# Nanobody design against a bacterial YhcG N-terminal domain-containing protein

Target sequence: MEIAHISQEYIQAVKDIKSAILKSRYAAAKQANKELLKLYYSVGGYVSAHSRDGYWGSNAIESIAKGLQQELPGLRGFSARNIKNMRMFYEQWSP

Starting nanobody (both chains numbered sequentially): DVQLVESGGGLVQPGGSLRLSCAASESIFDDDMMAWYRQGPGEQRELVAVIFPGDITKYADSVKGRFTISRDNAKNMVYLLMSNLRPEDTAVYYCNRLSDKPWGQGTQVTVSS

Predicted complex (target, then binder):
């Protein structure tokens, strides 16, 4: 049928463009993951330096986590527990 | 306090595969950091794999390319898929929330010919 034949003519173009779109999305996601890992490591180092020196009070990390939620509503992954975990990650895997 | 129970260990030949499971007693949110550690005979416990918020992962050099950490938060599960296993991977494997205690019983993985 004419419609089915026309549809077949563009199948290769659709596959080629689809492949290009998916490759581009993968590359962008891969770069974003690298930046997030750098962020987590840097936060860990910052918190390590300040909390291990004794300058921060006993509830400093809890207060920071709360302040981050206030400044960036809906922020995920920066609970007080995770900030402490980022500190541990930095301290255990500092190359 | 969340309790974590490891399972899925066993005896496997070199080159083989295993999937370890870590069951949490309470909900684990998408954004919690989780880790796998291991302790070989006479060795100190070492960090093997970490999963971060957004499912970003990092591995010890000794297991990179062979091990995959993942999670299913709907099931309160964390996994470690181990492939191309070597005798040096023989250890008790533990899951944990990096900064937290106590350690569970772990699950024994033995890789021998």
């Amino acid at each position: 049928m004419e419609i089915a034949h026309i549809s077949q003519e563009y199948i290769q173009a659709v596959k080629d463009i689809k492949s290009a779109i998916l490759k581009s999305r993968y590359a962008a996601a891969k770069q974003a993951n690298k930046e997030l890992l750098k962020l987590y490591y840097s936060v860990g180092g910052y918190v390590s330096a300040h909390s291990r020196d004794g300058y921060w009070g006993s509830n400093a990390i809890e207060s920071i986590a709360k302040g981050l939620q206030q400044e960036l509503p809906g922020l995920r992954g920066f609970s007080a527990r995770n900030i402490k975990n980022m500190r541990m990650f930095y301290e255990q895997w500092s190359p | 306090d969340v309790q974590l129970v490891e399972s899925g260990g066993g005896l496997v030949q070199p080159g083989g595969s295993l999937r370890l499971s870590c069951a949490a007693s309470e909900s684990i949110f998408d954004d919690d950091m989780m880790a796998w550690y291991r302790q070989g005979p006479g060795e100190q416990r070492e960090l093997v794999a970490v999963i971060f918020p957004g499912d970003i992962t990092k591995y010890a050099d000794s297991v990179k390319g062979r091990f995959t950490i993942s999670r299913d938060n709907a099931k309160n599960m964390v996994y470690l898929l181990m492939s191309n296993l070597r005798p040096e991977d023989t250890a008790v494997y533990y899951c944990n929330r990096l900064s937290d205690k106590p350690w569970g019983q772990g699950t024994q993985v033995t890789v021998s010919s």

All structures and binding outcomes here were computed, and none was measured experimentally.

## Trial 1

D30E, in CDR1, left predicted affinity essentially unchanged. The binder's Asp30 had only grazed target Arg76, whereas the longer glutamate formed a salt bridge with it. Next door, binder Asp31 also paired with Arg76 but gave up its hydrogen bond to the backbone of target Gly77. The gains and the loss may have offset each other, and the starting design remained the baseline.

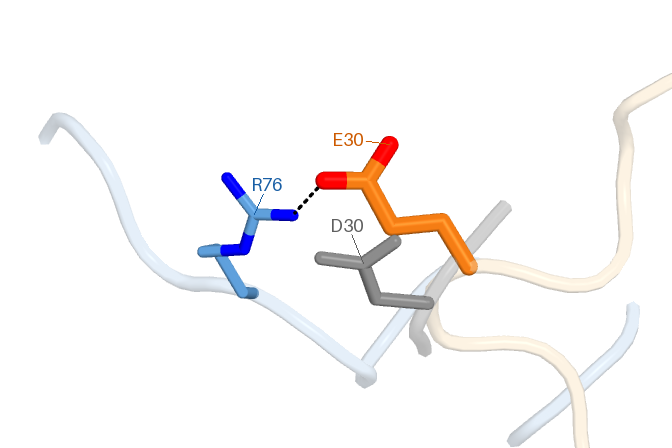
D30E beside target Arg76, with the old side chain in gray, the new one in orange and target residues in blue. These views use one predicted model apiece and draw its polar contacts as dashes; only those that persist from model to model count as bonds in the text.

## Trial 2

D31W and M33Y in CDR1, with K58A in CDR2, were predicted to be very harmful. In the baseline, Asp31 and Met33 made backbone hydrogen bonds to target Asn82, Met33 lay against target Asn85 and Met86, and Lys58 rested on target Phe89 and Trp93. The variant could not be placed reliably. Crowding in CDR1 and lost packing in CDR2 were both plausible causes.

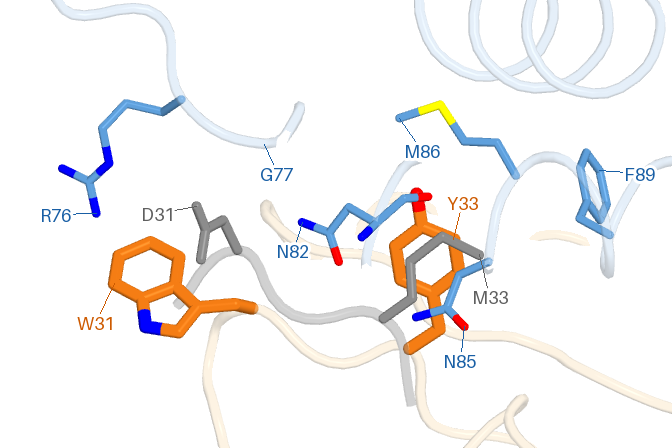
M33Y and D31W with target Arg76, Gly77, Asn82, Asn85 and Met86.

## Trial 3

I56E, in CDR2, was predicted to weaken binding sharply. Ile56 had nestled against target Asn33, Leu36 and Leu37, and with glutamate no dependable complex emerged. As the only mutation, it bore the whole loss. A carboxylate pressed against leucines sheds water without gaining a charged partner, which was probably the cost here.

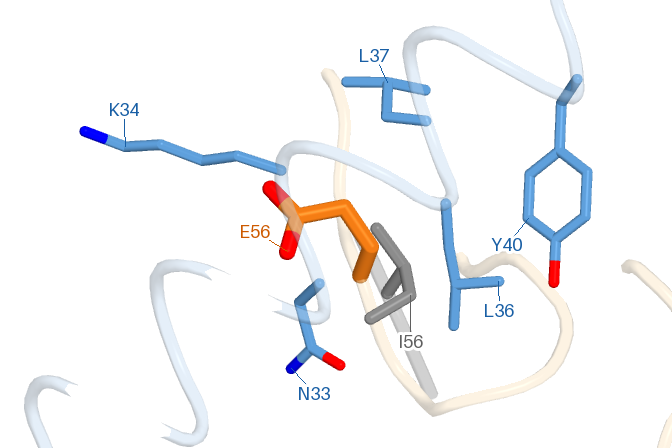
I56E among target Asn33, Leu36, Leu37 and Tyr40.

## Trial 4

D31E, D32N and F52Y together gave a much poorer predicted binder. In CDR1, Asp31 had engaged target Gly77 and Asn82, while Asp32 only brushed Asn82. In CDR2, Phe52 had sat among target Leu37, Tyr40 and Phe89. Conservative as the mutations looked, the variant had no trustworthy placement. An added hydroxyl may have suited that greasy site badly, but the CDR1 changes could equally have been responsible.

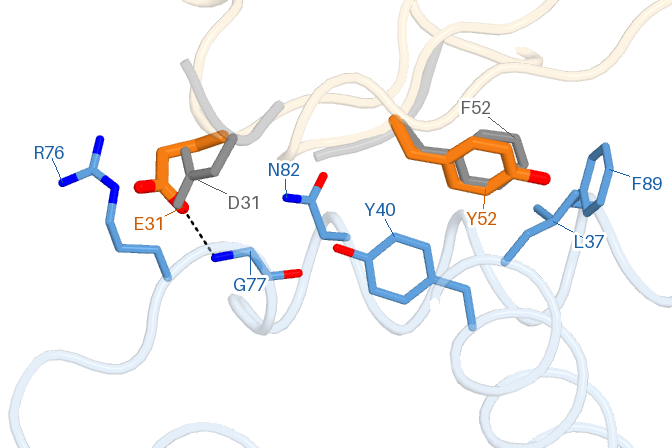
D31E and F52Y with target Leu37, Tyr40, Gly77, Asn82 and Phe89.

## Trial 5

D31R, F52S and L98F were computed to be strongly unfavorable, and the binding geometry was left unresolved. The first put a positive charge near target Arg76, and the second removed the ring lying against target Leu37, Tyr40 and Phe89. The third enlarged a CDR3 side chain that had fitted against target Asn85, Met88 and Phe89. Repulsion, a cavity or crowding could each have contributed.

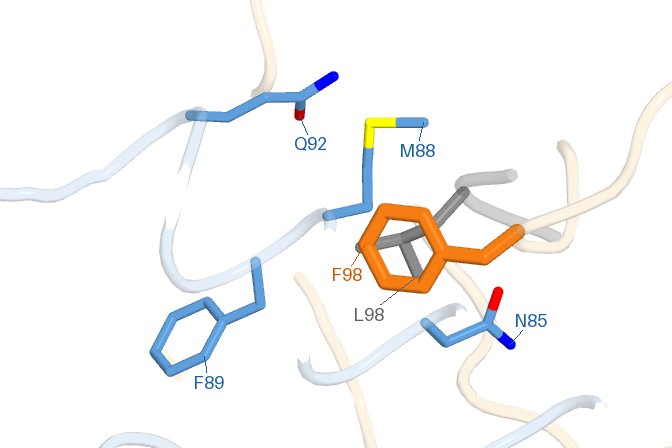
L98F near target Asn85, Met88 and Phe89, with the variant superimposed on the earlier design.

## Trial 6

D100N, in CDR3, was predicted to be harmless, though no improvement. Asp100 had formed a salt bridge with target Arg81, and the neutral asparagine found no lasting partner. That ion pair apparently contributed little in this design, as is common where water competes for the charges. The baseline kept its aspartate.

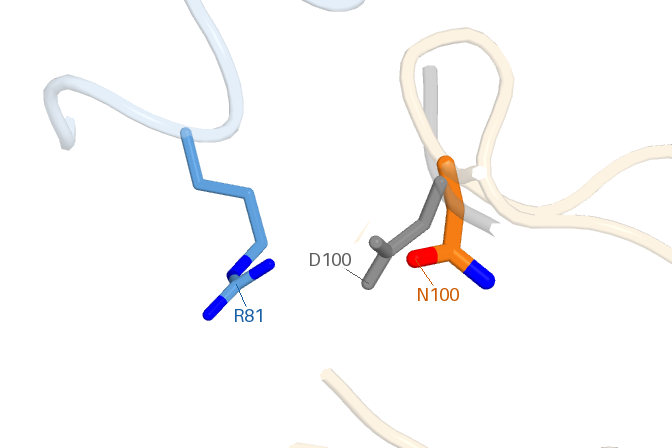
D100N beside target Arg81.

## Trial 7

With F29S, M33F and L98P, predicted affinity was lower. Binder position 29 had no stable contact before or after. Phe33 reached target Tyr40 but lacked the backbone hydrogen bond that Met33 had made to target Asn82. Pro98 retained target Asn85 and Met88 while losing Phe89, and binder Ser99 lost a hydrogen bond to Asn85. The extra aromatic packing seemingly did not repay these losses, although no mutation could be singled out.

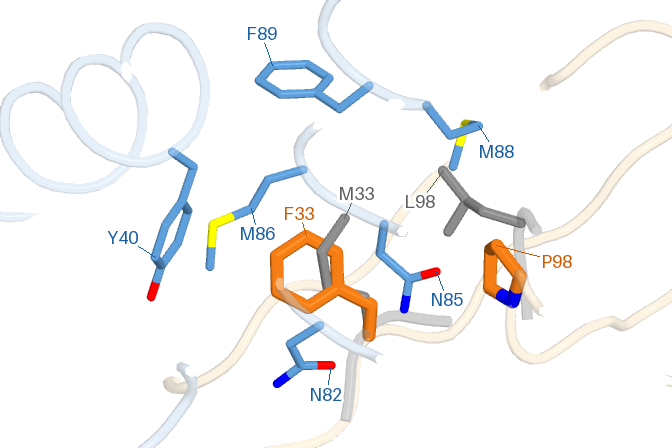
M33F and L98P with target Tyr40, Asn82, Asn85, Met88 and Phe89.

## Trial 8

R97G, L98Y and S99T, all in CDR3, were predicted to strengthen binding. Arg97 had pressed against target Arg81, bringing like charges together. Glycine removed that repulsion and hydrogen-bonded through its backbone to target Asn85. Tyr98 left the leucine's site to lie against Arg81 and hydrogen-bond with it, while Thr99 exchanged the serine's hydrogen bonds to Asn85 for packing on Asn85 and target Met88.

Elsewhere, binder Asp32 settled against Arg81, and framework residues Tyr37 and Leu47 reached target Met88 and Phe89, respectively. Giving Arg81 aromatic and acidic neighbors in place of a positive one probably helped, but the credit belonged to the set. All three mutations entered the baseline.

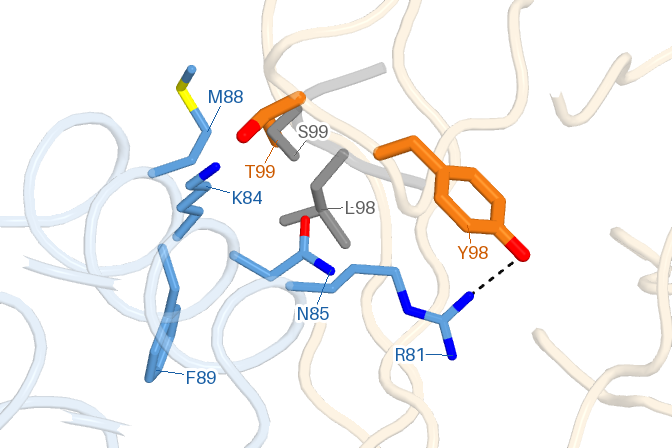
S99T and L98Y with target Arg81, Lys84, Asn85, Met88 and Phe89.

## Trial 9

D100L was predicted to be severely harmful. In the new baseline, Asp100 formed a salt bridge with target Lys84. Leucine made no persistent contact, and binder Leu47 also lost its backbone hydrogen bonds to target Gln92 and Trp93. Asparagine had been tolerated here in trial 6, so either the charge mattered more in the remodelled loop or a hydrophobic side chain was particularly unsuitable.

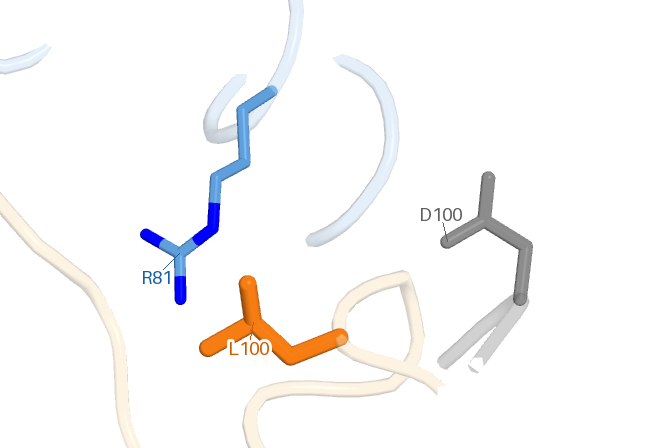
D100L near target Arg81, with the earlier binder superimposed on the new complex.

## Trial 10

D32K, F52L and K58I lowered predicted affinity greatly. Asp32 had been salt-bridged to target Arg81, whereas lysine merely skimmed target Asn82 and Asn85. Leu52 kept target Tyr40 and gained Leu36, but lost Leu37 and Phe89. Position 58 moved from target Phe89 and Trp93 to Asn33 and Leu37. The nanobody shifted, pulling its Met33 away from target Asn82, Asn85 and Met86. Charge reversal and altered CDR2 packing may both have displaced it.

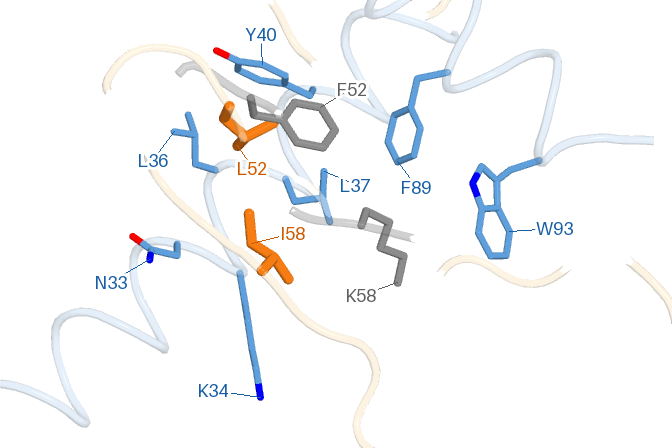
F52L and K58I with target Asn33, Leu36, Leu37, Tyr40, Phe89 and Trp93.

## Trial 11

V50P, in CDR2, was computed to be favorable. Val50 had touched target Trp93, and proline kept that contact while adding target Phe89. Proline rings often sit well against aromatic faces, so a closer fit to this pair was a likely explanation, perhaps aided by a stiffer backbone. Pro50 joined the baseline.

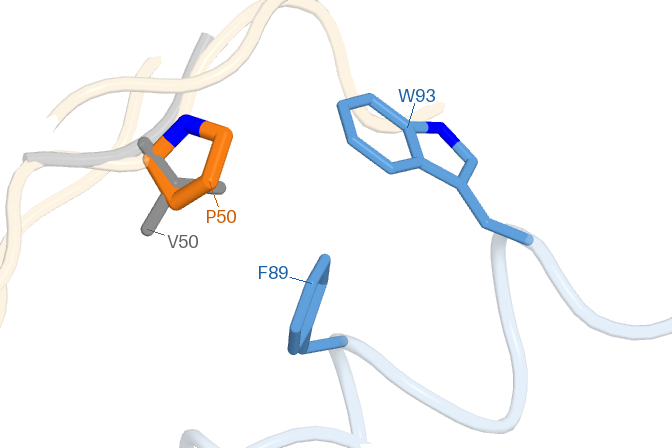
V50P against target Phe89 and Trp93.

## Trial 12

D31Y, P53L and D100N made a far poorer predicted binder. They removed the charges through which Asp31 and Asp100 paired with target Arg76 and Lys84, and replaced the CDR2 proline that lay against target Tyr40. No credible complex was obtained, so the new contacts were unknown. The earlier tolerance of D100N did not clear it here, since CDR3 had since changed.

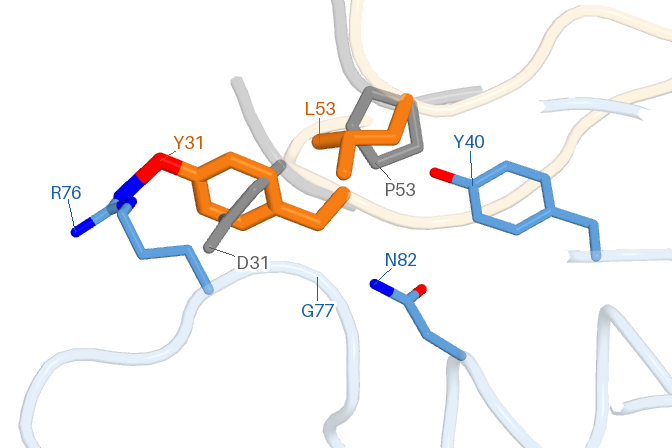
D31Y and P53L with target Tyr40, Arg76, Gly77 and Asn82.

## Trial 13

D31Y, I56F and Y98Q were predicted to weaken binding. Tyr31 still lay against target Arg76, but a hydrogen bond replaced the salt bridge, and the backbone bond to target Asn82 disappeared. Phe56 kept target Asn33 and Leu37 but lost Leu36. Gln98 stayed against target Arg81, while binder Asp32 and Met33 loosened their hold on that arginine and Pro50 lost target Phe89. Despite some new packing in CDR1, these scattered losses probably added up.

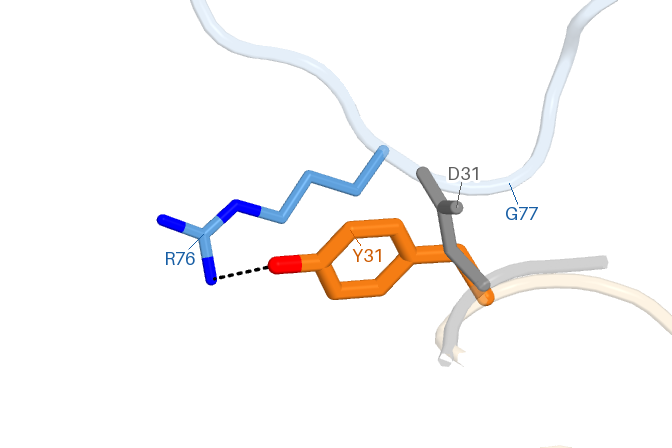
D31Y beside target Arg76 and Gly77.

## Trial 14

For F52R, P53E and Y59S, all in CDR2, predicted affinity was much lower. Phe52 and Pro53 had together covered target Leu37, Tyr40 and Phe89, whereas Tyr59 scarcely reached target Trp93. The variant's position on the target was uncertain. Placing charged side chains on a largely nonpolar surface seemed the likeliest cause, though it was not tested separately.

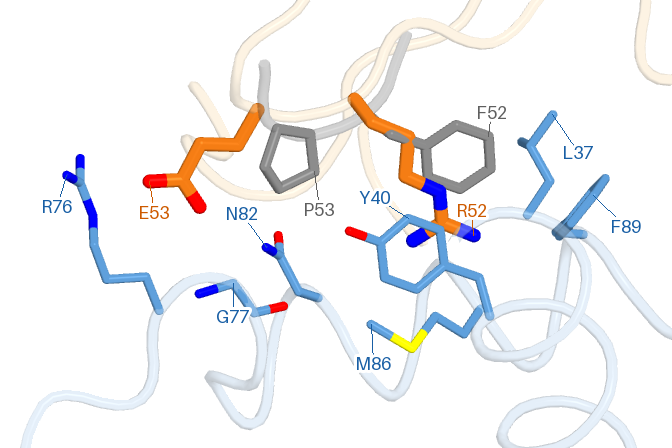
F52R and P53E near target Leu37, Tyr40 and Phe89, with the variant overlaid on the earlier design.

## Trial 15

D32R, I56L and D100Y were computed to be highly unfavorable, with no reliable arrangement of the complex. The binder lost the acids that paired with target Arg81 and Lys84, and Arg32 would have brought a like charge toward Arg81. Leucine preserved the hydrophobic character of position 56, beside target Leu36 and Leu37, but changed its branching. Electrostatics offered the simpler explanation, without excluding shape.

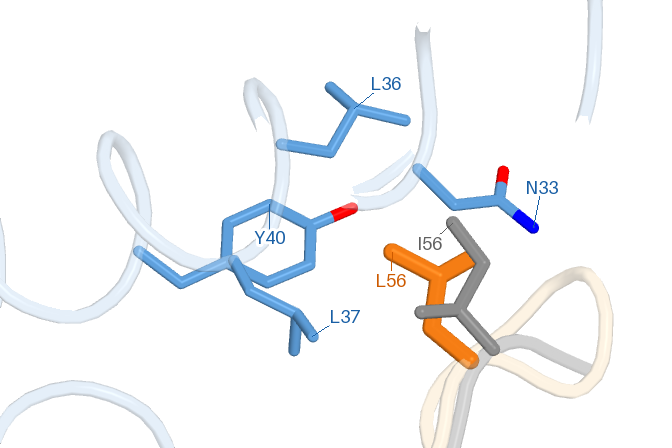
I56L with target Asn33, Leu36, Leu37 and Tyr40.

## Trial 16

I56V, Y59F and G97S were predicted to weaken binding substantially. Val56 held on to target Leu36 and Leu37 and traded Asn33 for Tyr40, while Phe59 remained as peripheral as the tyrosine. Gly97 had made backbone hydrogen bonds to target Arg81 and Asn85, but serine kept neither. Binder Tyr37 and Leu47 also lost target Met88 and Phe89, respectively. The CDR3 conformation may have depended on glycine, although G97S was not tried alone.

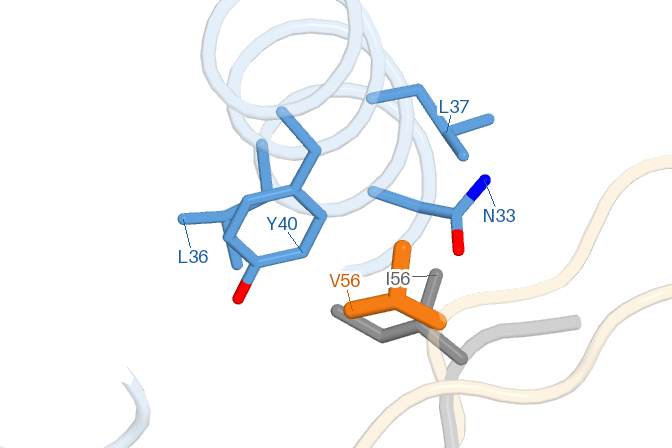
I56V with target Asn33, Leu36, Leu37 and Tyr40.

## Trial 17

K58F, G97R and T99G gave a much poorer predicted binder. Phe58 touched target Leu37, Phe89 and Trp93, just as the lysine had. Arg97 restored the like-charge encounter with target Arg81 and lacked the glycine's backbone hydrogen bonds. Gly99 lost the threonine's packing on target Asn85 and barely reached Met88. Binder Met33 also lost its backbone bonds to target Arg81 and Asn82. The contacts pointed toward CDR3 as the source of the damage.

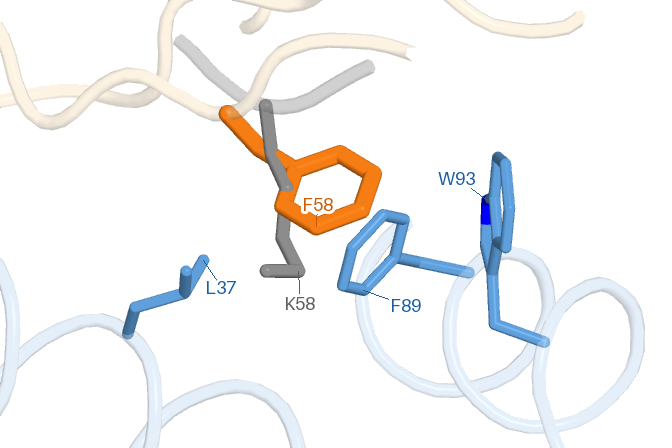
K58F against target Leu37, Phe89 and Trp93.

## The final design

The best design came from trial 11 and carried V50P, R97G, L98Y and S99T. Its predicted affinity was far higher than that of the starting nanobody, and its interface was modelled with confidence.

Final sequence: DVQLVESGGGLVQPGGSLRLSCAASESIFDDDMMAWYRQGPGEQRELVAPIFPGDITKYADSVKGRFTISRDNAKNMVYLLMSNLRPEDTAVYYCNGYTDKPWGQGTQVTVSS

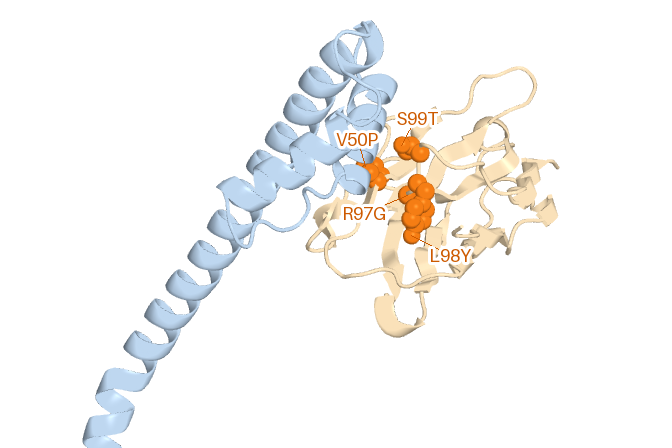
The final complex, with the target in pale blue, the binder in pale orange and side chains that differ from the start as orange spheres.

## What this target wants from a binder

The predictions favored nonpolar cover for the target's Leu36, Leu37, Tyr40, Phe89 and Trp93. Binder Pro50, Phe52, Pro53 and Ile56 supplied it, supported by Lys58 and framework Leu47. Single mutations supported proline over valine at position 50 and isoleucine over glutamate at 56. The case for Phe52 rested on its contacts and on combined mutations.

Along the target's basic stretch, the predictions favored acids: binder Asp31 for Arg76, Asp32 for Arg81 and Asp100 for Lys84. Backbone hydrogen bonds from binder Met33 and Gly97 accompanied them, with aromatic Tyr98 against target Arg81 and compact Thr99 against target Asn85 and Met88. An additional salt bridge from binder position 30 brought no predicted gain.

The predictions argued most directly against glutamate at binder position 56 and, in the remodelled CDR3, leucine at 100. Less directly, they disfavored positive charges facing the target's arginines and any replacement of binder Phe52 or Gly97.